Interviewer: How does a binder cover exposed hydrophobic side chains while satisfying the charges and backbone groups around them? That is the problem at this site on a Pseudomonas protein containing an antitoxin Xre/MbcA/ParS-like toxin-binding domain.

The target sequence is MLGTDTGQLSQVMVYKLTVKGFELKDVQDMLSISDLYSTNKIMSRIVGKSIRTIQRQGSSKQPAHLNSQQSAVAFQYAKVLEHATHVFGDQKLAEEWLGRPCKYLDGDVPLDVIDNPIGFQTVEDYLERIEYGVYQ

The starting nanobody is QVQLVESGGGLVRTGGSLRLSCAASGSIFSSYLIKWYRQAPGLQREWIATIKHKERSVYASSVEGRFTGSRENEETVYLYLNNLEPEDTAVYYCEVWNPNRDVAYWGQGTQVTVSS

Computed backbone of the complex, before any changes:
């Protein structure tokens, strides 16, 4: 995802990739692999009002890039989808869970909190707990 | 509606092996997260394994290396119990979890008794 294999990256490599900035095309490709992400305006959560500005920066010689903060949010979405797919063993099951209210989040939908770094970490923590059976 | 039946328990000597089965109505195991638990008399129910569809399964440290789970088909999941010890004596349960409803379904359990 995001023009690389995000599942095997160290935190230092992730930090460096987000500082460099993801290409807009790689983020668009990431969103397109998920029906859930494609239909829920996740691009606007990642780039906000900047989409037209980012598109104007691109050319055939120099692809458009997200800034560091937008790239961090894009990574959070990619990481959660990959991690949930790993935990549930199937992307459709992971998407069903991501798109529905969750008791662990006091009724919030996981998809709606991933753009917040604290929400992202909370979702990641719960996925780990689901995998190892610590919480039922 | 999900109906689960565990089977394959019994009496076995220390060092022995058993194969537990979890059978479900319909072809639901490809769509559900499946876990094994056990409960010894007087103790709380203990998680022992999470059986994944396409990923490596995970196990509690107390059984890792001795117990192995597998999905054999859409209707049956197995748990292979090897090198059994008296401390493994318990009722064994499978649980399926529906991610869309955040609710678990349990079978009635199968007794495993390990003698010295």

Designer: Structures and binding changes alike are computed, not measured, and come from a model's assessment of each variant's interface. Numbering runs sequentially along each chain, not by an antibody scheme. Substitutions are always in the binder, and the residues they touch are the target's. Each candidate is compared with the template, the best design so far.

Interviewer: Take threonine in place of Ser31, arginine in place of Lys52 and threonine in place of Pro99. Ser31 grazes the target's Leu93, Lys52 hydrogen-bonds to His86 and salt-bridges Glu131, and Pro99 rests on Phe88. How does predicted affinity change?

Designer: It falls, so the template stays. The model cannot place this candidate reliably, leaving the cause unclear.

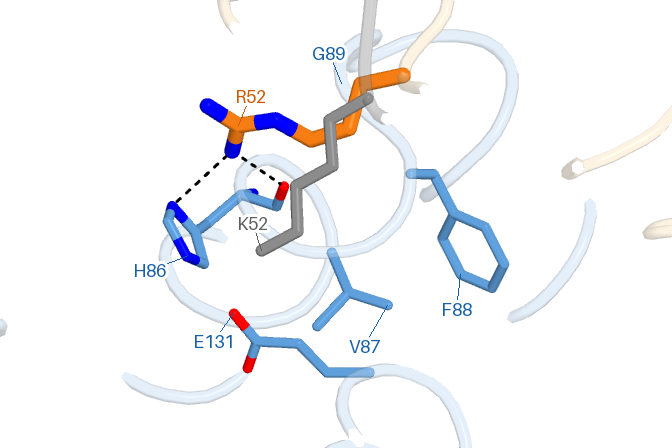
Arginine in place of Lys52 near the target's His86 and Glu131, with the old side chain gray, the new orange and target residues blue. The close-ups each come from a single predicted structure, whose polar contacts are dashed; the text follows the consensus of the predictions, so the two can differ.

Interviewer: Does asparagine in place of Lys54, with serine in place of Asn100, make a better binder? Lys54 skims the target's Gly89 and Asp90, while Asn100 hydrogen-bonds to Glu96 and touches Arg100.

Designer: Yes, by prediction, and both are kept. Asn54 hydrogen-bonds to Gly89's backbone, Ser100 still touches Glu96, and the binder's Leu33 reaches Phe88. Shorter side chains may allow a closer fit.

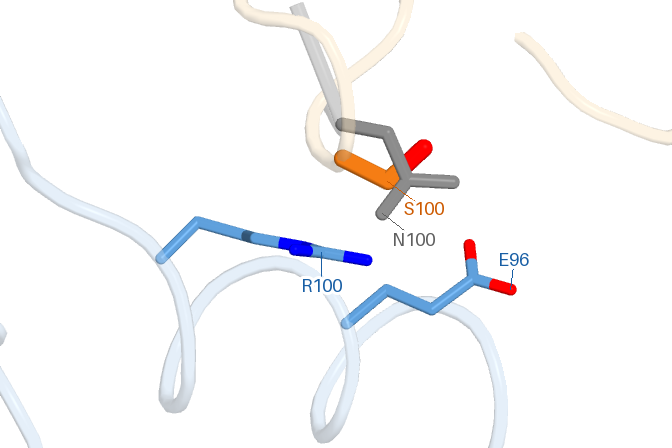
Serine in place of Asn100, with the target's Glu96 and Arg100.

Interviewer: Consider arginine in place of Leu33, serine in place of Thr50 and tyrosine in place of Ser100. The old residues meet the target's Phe88, Glu131's backbone and Glu96, respectively. Is that a downgrade?

Designer: Yes, a large predicted downgrade, with no dependable pose. Charge against Phe88 or bulk at binder position 100 could be responsible.

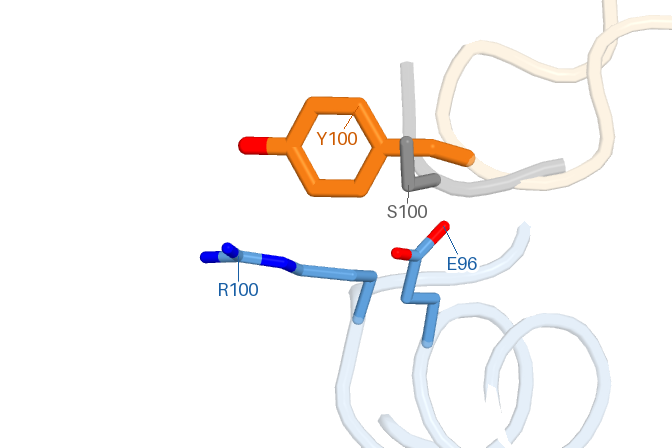
Tyrosine in place of Ser100, with the target's Glu96 and Arg100.

Interviewer: What about leucine in place of Ser31, glutamine in place of His53 and serine in place of Ala104? Ser31 brushes the target's Leu93, and the others lack steady contacts. Gain or loss?

Designer: Seemingly a predicted gain, and all are carried forward. Leu31 only brushes Leu93, Gln53 brushes Gly89, and Ser104 makes no lasting contact. Ser100's backbone gains a hydrogen bond to the target's Arg100, but the contacts explain little.

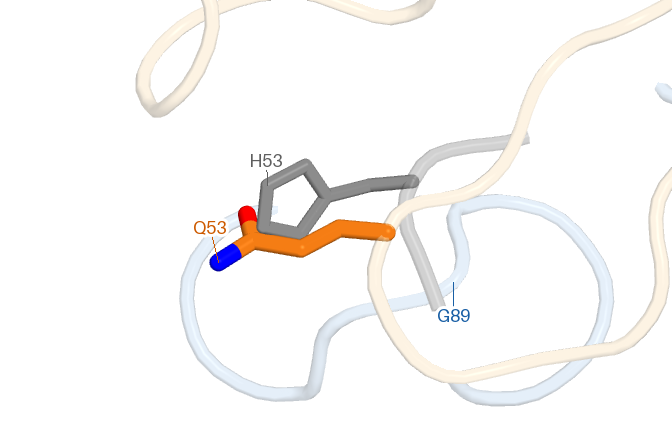
Glutamine in place of His53, with the target's Gly89.

Interviewer: Now isoleucine in place of Leu33, glycine in place of Lys52 and leucine in place of Glu55. Leu33 covers the target's Phe88, the others hydrogen-bond to His86, and Lys52 also pairs with Glu131. What happens to predicted affinity?

Designer: It falls sharply, and no convincing pose emerges. Glycine and leucine cannot supply those polar side-chain interactions, which may be the reason.

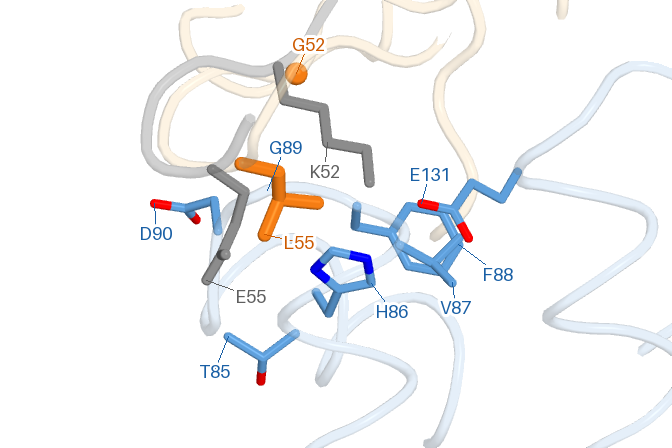
Leucine in place of Glu55 and glycine in place of Lys52, laid onto the earlier pose near the target's His86 and Glu131.

Interviewer: Take serine in place of Val58, phenylalanine in place of Trp97 and tyrosine in place of Asp102. Val58 lies against the target's Glu131 and Tyr132, our Trp97 against its Phe88, Trp97 and Ile130, and Asp102 grazes Lys103. A better binder?

Designer: Yes, the model predicts so, and this becomes the template. Ser58 hydrogen-bonds to Glu131, Phe97 keeps Ile130, and Tyr102 meets Lys103, Tyr104 and Tyr126. The backbones of Pro99 and Ser100 bond to Tyr126 and Lys103, though Asn54 loses its bond to Gly89. The smaller ring may let CDR3 settle, but no substitution is isolated.

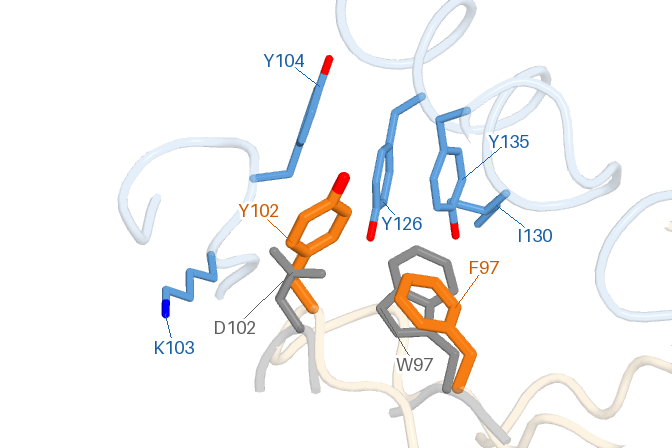
Phenylalanine in place of Trp97 and tyrosine in place of Asp102 near the target's Tyr126 and Ile130, with the old binder laid onto the new pose.

Interviewer: Is glutamate in place of Arg101, which just reaches the target's Lys103, a downgrade?

Designer: No, a predicted upgrade, and it stays. Glu101 hardly touches Lys103 either, but reversing the charge plausibly relieves repulsion. The binder's Ser30 and Leu31 also gain contact with Leu93 and Phe88, respectively.

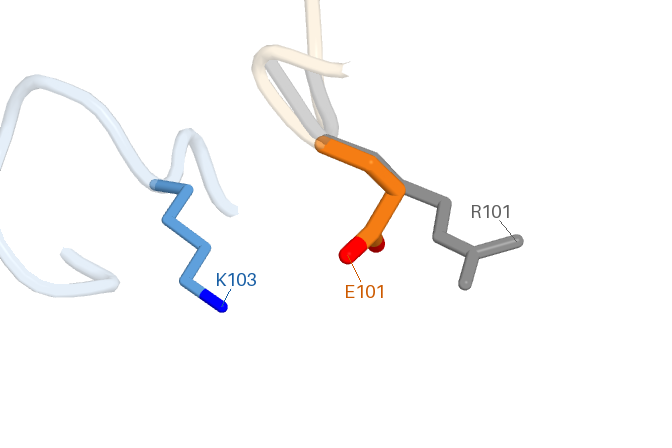
Glutamate in place of Arg101, with the target's Lys103.

Interviewer: Is alanine in place of Tyr102, which leans on the target's Tyr104 and Tyr126, a gain or a loss?

Designer: Seemingly neither, a predicted wash, so tyrosine remains. Ala102 only skims Tyr126, which the binder's Phe97 now contacts. The tyrosine ring appears dispensable.

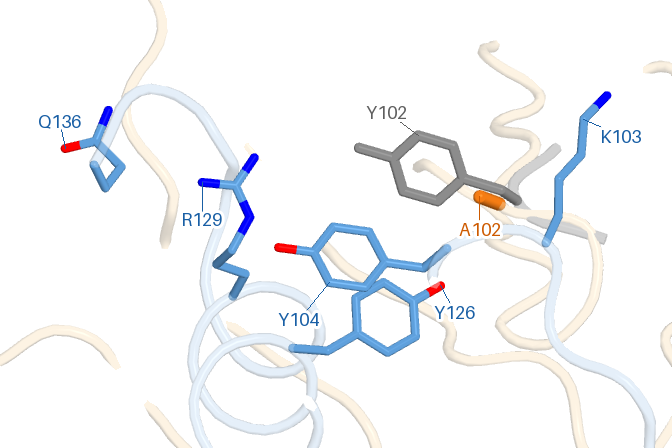
Alanine in place of Tyr102, with the target's Tyr104 and Tyr126.

Interviewer: Consider histidine in place of Lys35, threonine in place of Asn54 and threonine in place of Tyr102. Lys35 hydrogen-bonds to the target's Ile130 backbone, Asn54 brushes Gly89 and Asp90, and Tyr102 meets Tyr104 and Tyr126. How does predicted affinity respond?

Designer: It holds steady, and the template stands. His35 preserves the backbone bond, Thr54 grazes Gly89, and Thr102 hydrogen-bonds to Tyr126 and Tyr104's backbone. The binder's Lys52 loses its salt bridge, so gains and losses may cancel.

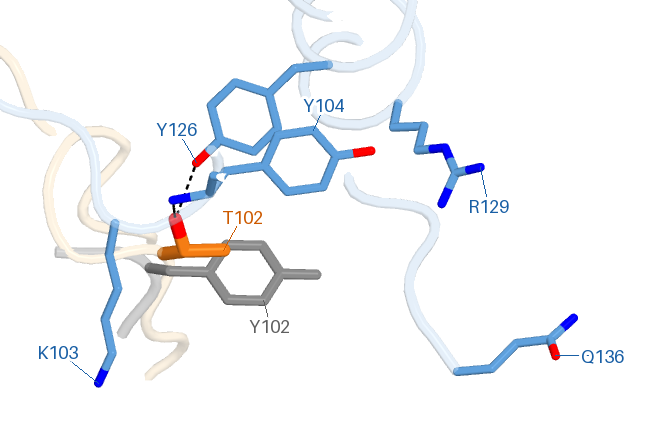
Threonine in place of Tyr102, with the target's Tyr104 and Tyr126.

Interviewer: Does lysine in place of Ser100, with leucine in place of Tyr102, improve the binder? Ser100 bonds backbone to backbone with the target's Lys103, and Tyr102 touches Tyr104 and Tyr126.

Designer: No, it is predicted to be much worse. Leu102 keeps those contacts, so suspicion falls on Lys100. It salt-bridges Glu96, but loses the backbone bond and brings positive charge near the target's Arg100.

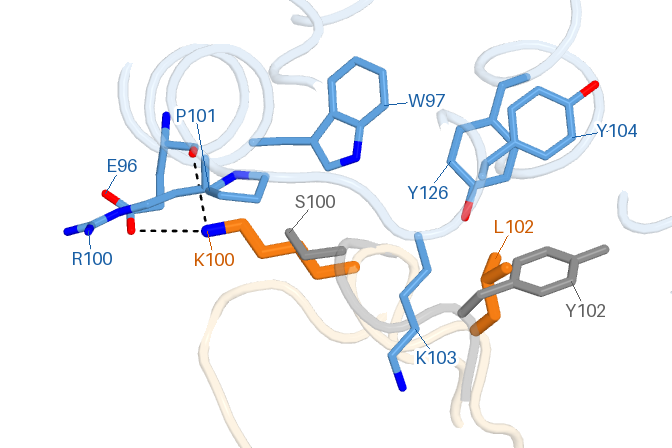
Lysine in place of Ser100 and leucine in place of Tyr102, with the target's Glu96, Arg100, Lys103 and Tyr126.

Interviewer: Next come leucine in place of Lys35, valine in place of Gln53 and valine in place of Pro99. Lys35 bonds to the target's Ile130 backbone, Gln53 skims Leu93, and Pro99 touches Phe88 and Trp97 while its backbone bonds to Tyr126. A downgrade?

Designer: Yes, a steep one in the prediction. Leu35 cannot donate that hydrogen bond, Val53 merely brushes Gly89 and Asp90, and Val99 retains only Phe88. The binder's Leu31 also leaves the aromatic patch. Lost bonding and a looser loop probably both matter.

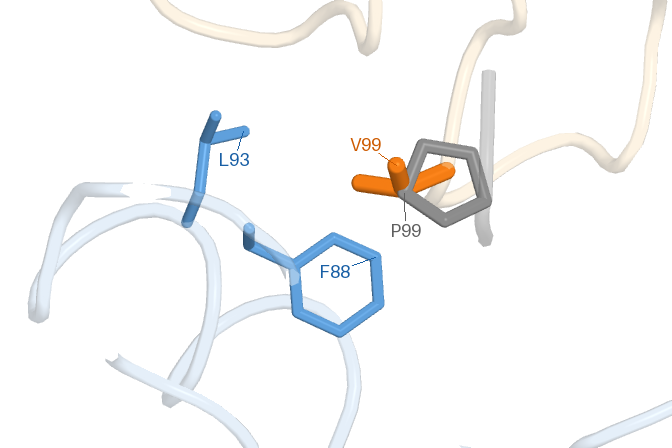
Valine in place of Pro99 near the target's Phe88 and Leu93, with the old binder laid onto the new pose.

Interviewer: And asparagine in place of Lys52, with methionine in place of Pro99? Lys52 engages the target's His86, Val87 and Glu131, and Pro99 its Phe88, Trp97 and Tyr126. Gain or loss?

Designer: Seemingly a heavy predicted loss. The binder docks differently, with Asn52 bonding to the target's Ser32 and Met99 lying near Phe22, Val27 and Met30. Changing both anchors apparently destabilizes the original pose.

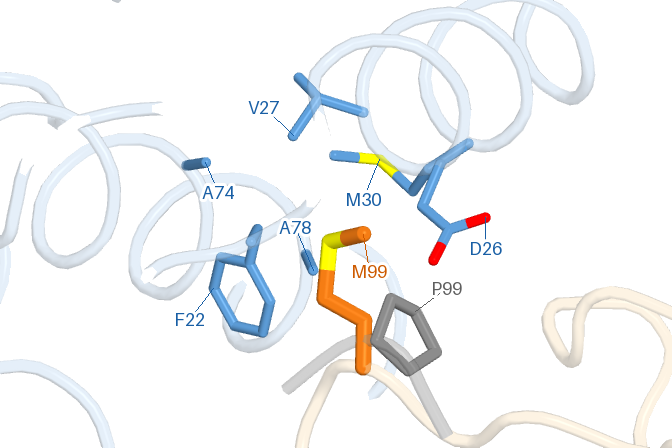
Methionine in place of Pro99 near the target's Phe22, Val27 and Met30, with the old binder laid onto the new pose.

Interviewer: Take tyrosine in place of Leu31 and arginine in place of Ile34. Leu31 contacts the target's Phe88, Glu96, Trp97 and Arg100, while Ile34 has no steady partner. Where does predicted affinity go?

Designer: It rises, and both join the template. Tyr31 keeps those contacts and adds Leu93, which the binder's Ser30 gives up. A broad ring with a polar tip plausibly suits this mixed surface. Arg34 makes no steady contact, though an indirect contribution remains possible.

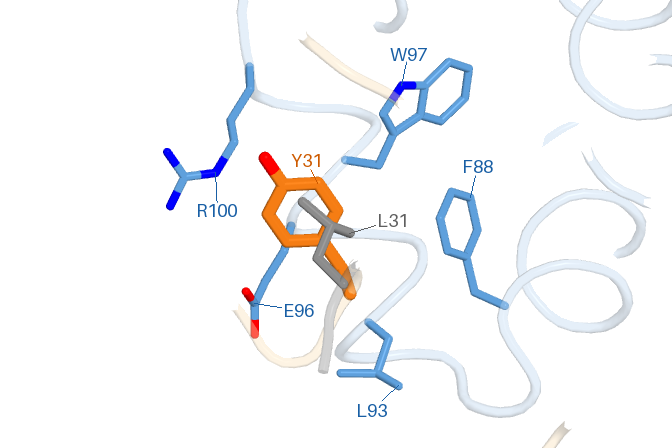
Tyrosine in place of Leu31, with the target's Phe88, Leu93, Glu96, Trp97 and Arg100.

Interviewer: Consider proline in place of Leu33, leucine in place of Lys35 and histidine in place of Ser104. Leu33 spans the target's Phe88 and Ile130, Lys35 bonds to the Ile130 and Tyr132 backbones, and Ser104 grazes Tyr135. A better binder?

Designer: No, a worse one by prediction. Pro33 keeps only Phe88, Leu35 forfeits the hydrogen bonds, and His104 still just grazes Tyr135. The binder's Tyr31 loses much of its patch, suggesting that CDR1 shifts.

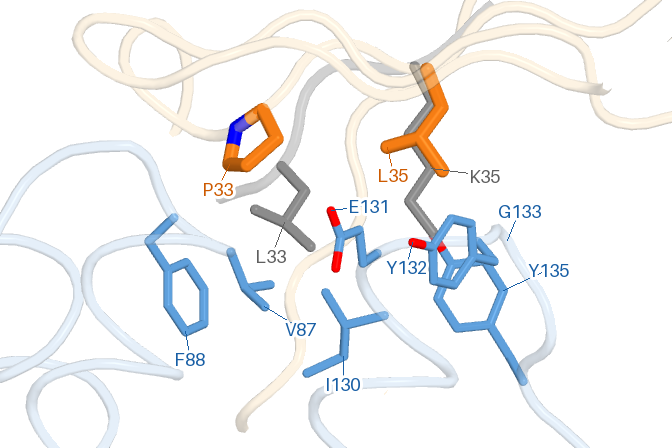
Leucine in place of Lys35 and proline in place of Leu33, with the target's Phe88, Ile130 and Tyr132.

Interviewer: Is phenylalanine in place of Tyr102, now resting on the target's Tyr126, a downgrade?

Designer: No, essentially a lateral move in the prediction, and tyrosine stays. Phe102 makes the same contact, so the hydroxyl seems unnecessary.

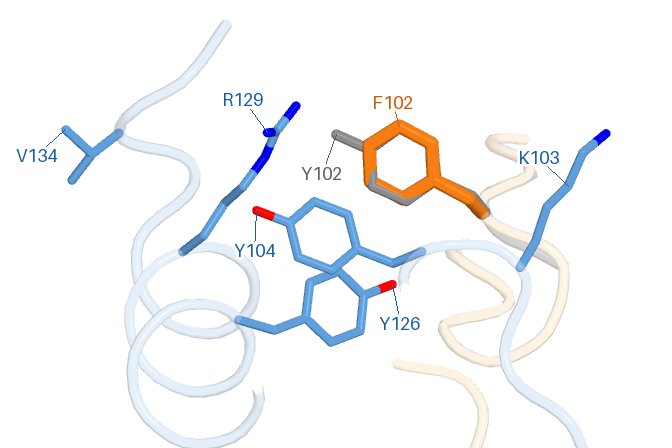
Phenylalanine in place of Tyr102, with the target's Tyr104 and Tyr126.

Interviewer: What of arginine in place of Tyr31, valine in place of Pro99 and lysine in place of Ser100? Tyr31 and Pro99 cover the target's Phe88 and Trp97, and Ser100 bonds to Lys103's backbone. Gain or loss?

Designer: Seemingly a large predicted loss. Arg31 only brushes Leu93, Val99 retains just Phe88, and Lys100 trades the backbone bond for proximity to the target's Arg100. Poorer coverage and charge repulsion may combine.

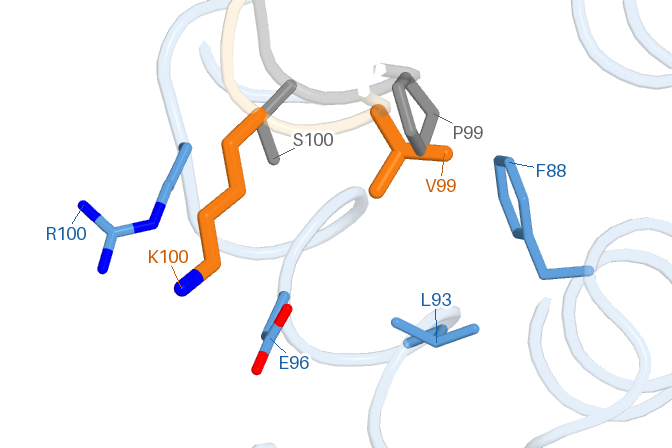
Valine in place of Pro99 and lysine in place of Ser100 near the target's Phe88 and Arg100, with the old binder laid onto the new pose.

Interviewer: Which design comes out best overall?

Designer: The template that introduces Tyr31 and Arg34. It also carries Gln53, Asn54, Ser58, Phe97, Ser100, Glu101, Tyr102 and Ser104. It is predicted to bind far better than the start, with a confidently modelled interface.

Its sequence is QVQLVESGGGLVRTGGSLRLSCAASGSIFSYYLRKWYRQAPGLQREWIATIKQNERSSYASSVEGRFTGSRENEETVYLYLNNLEPEDTAVYYCEVFNPSEYVSYWGQGTQVTVSS

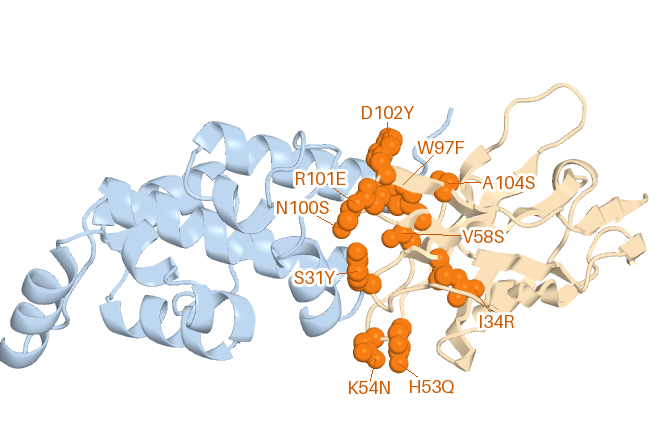
The whole final complex, with the target pale blue, the binder pale orange and side chains that differ from the start as orange spheres.

Interviewer: So what does this target want from a binder?

Designer: The predictions favor hydrophobic cover for the target's Phe88, Trp97 and Ile130, shared among the binder's Tyr31, Leu33, Phe97 and Pro99, with framework Trp47 against Tyr132 and Gly133. They also favor polar partners around that patch: a donor at binder position 35 for the Ile130 backbone, Lys52 for His86 and Glu131, Thr50 and Ser58 for Glu131, and Asn54 for Gly89 and Asp90.

In CDR3 they favor a small residue at 100 and glutamate over arginine at 101, while 102 tolerates both small and aromatic side chains. They disfavor lysine or tyrosine at 100, leucine at 35, and replacing Leu33, Lys52 or Pro99, although each of those warnings rests on substitutions made in combination.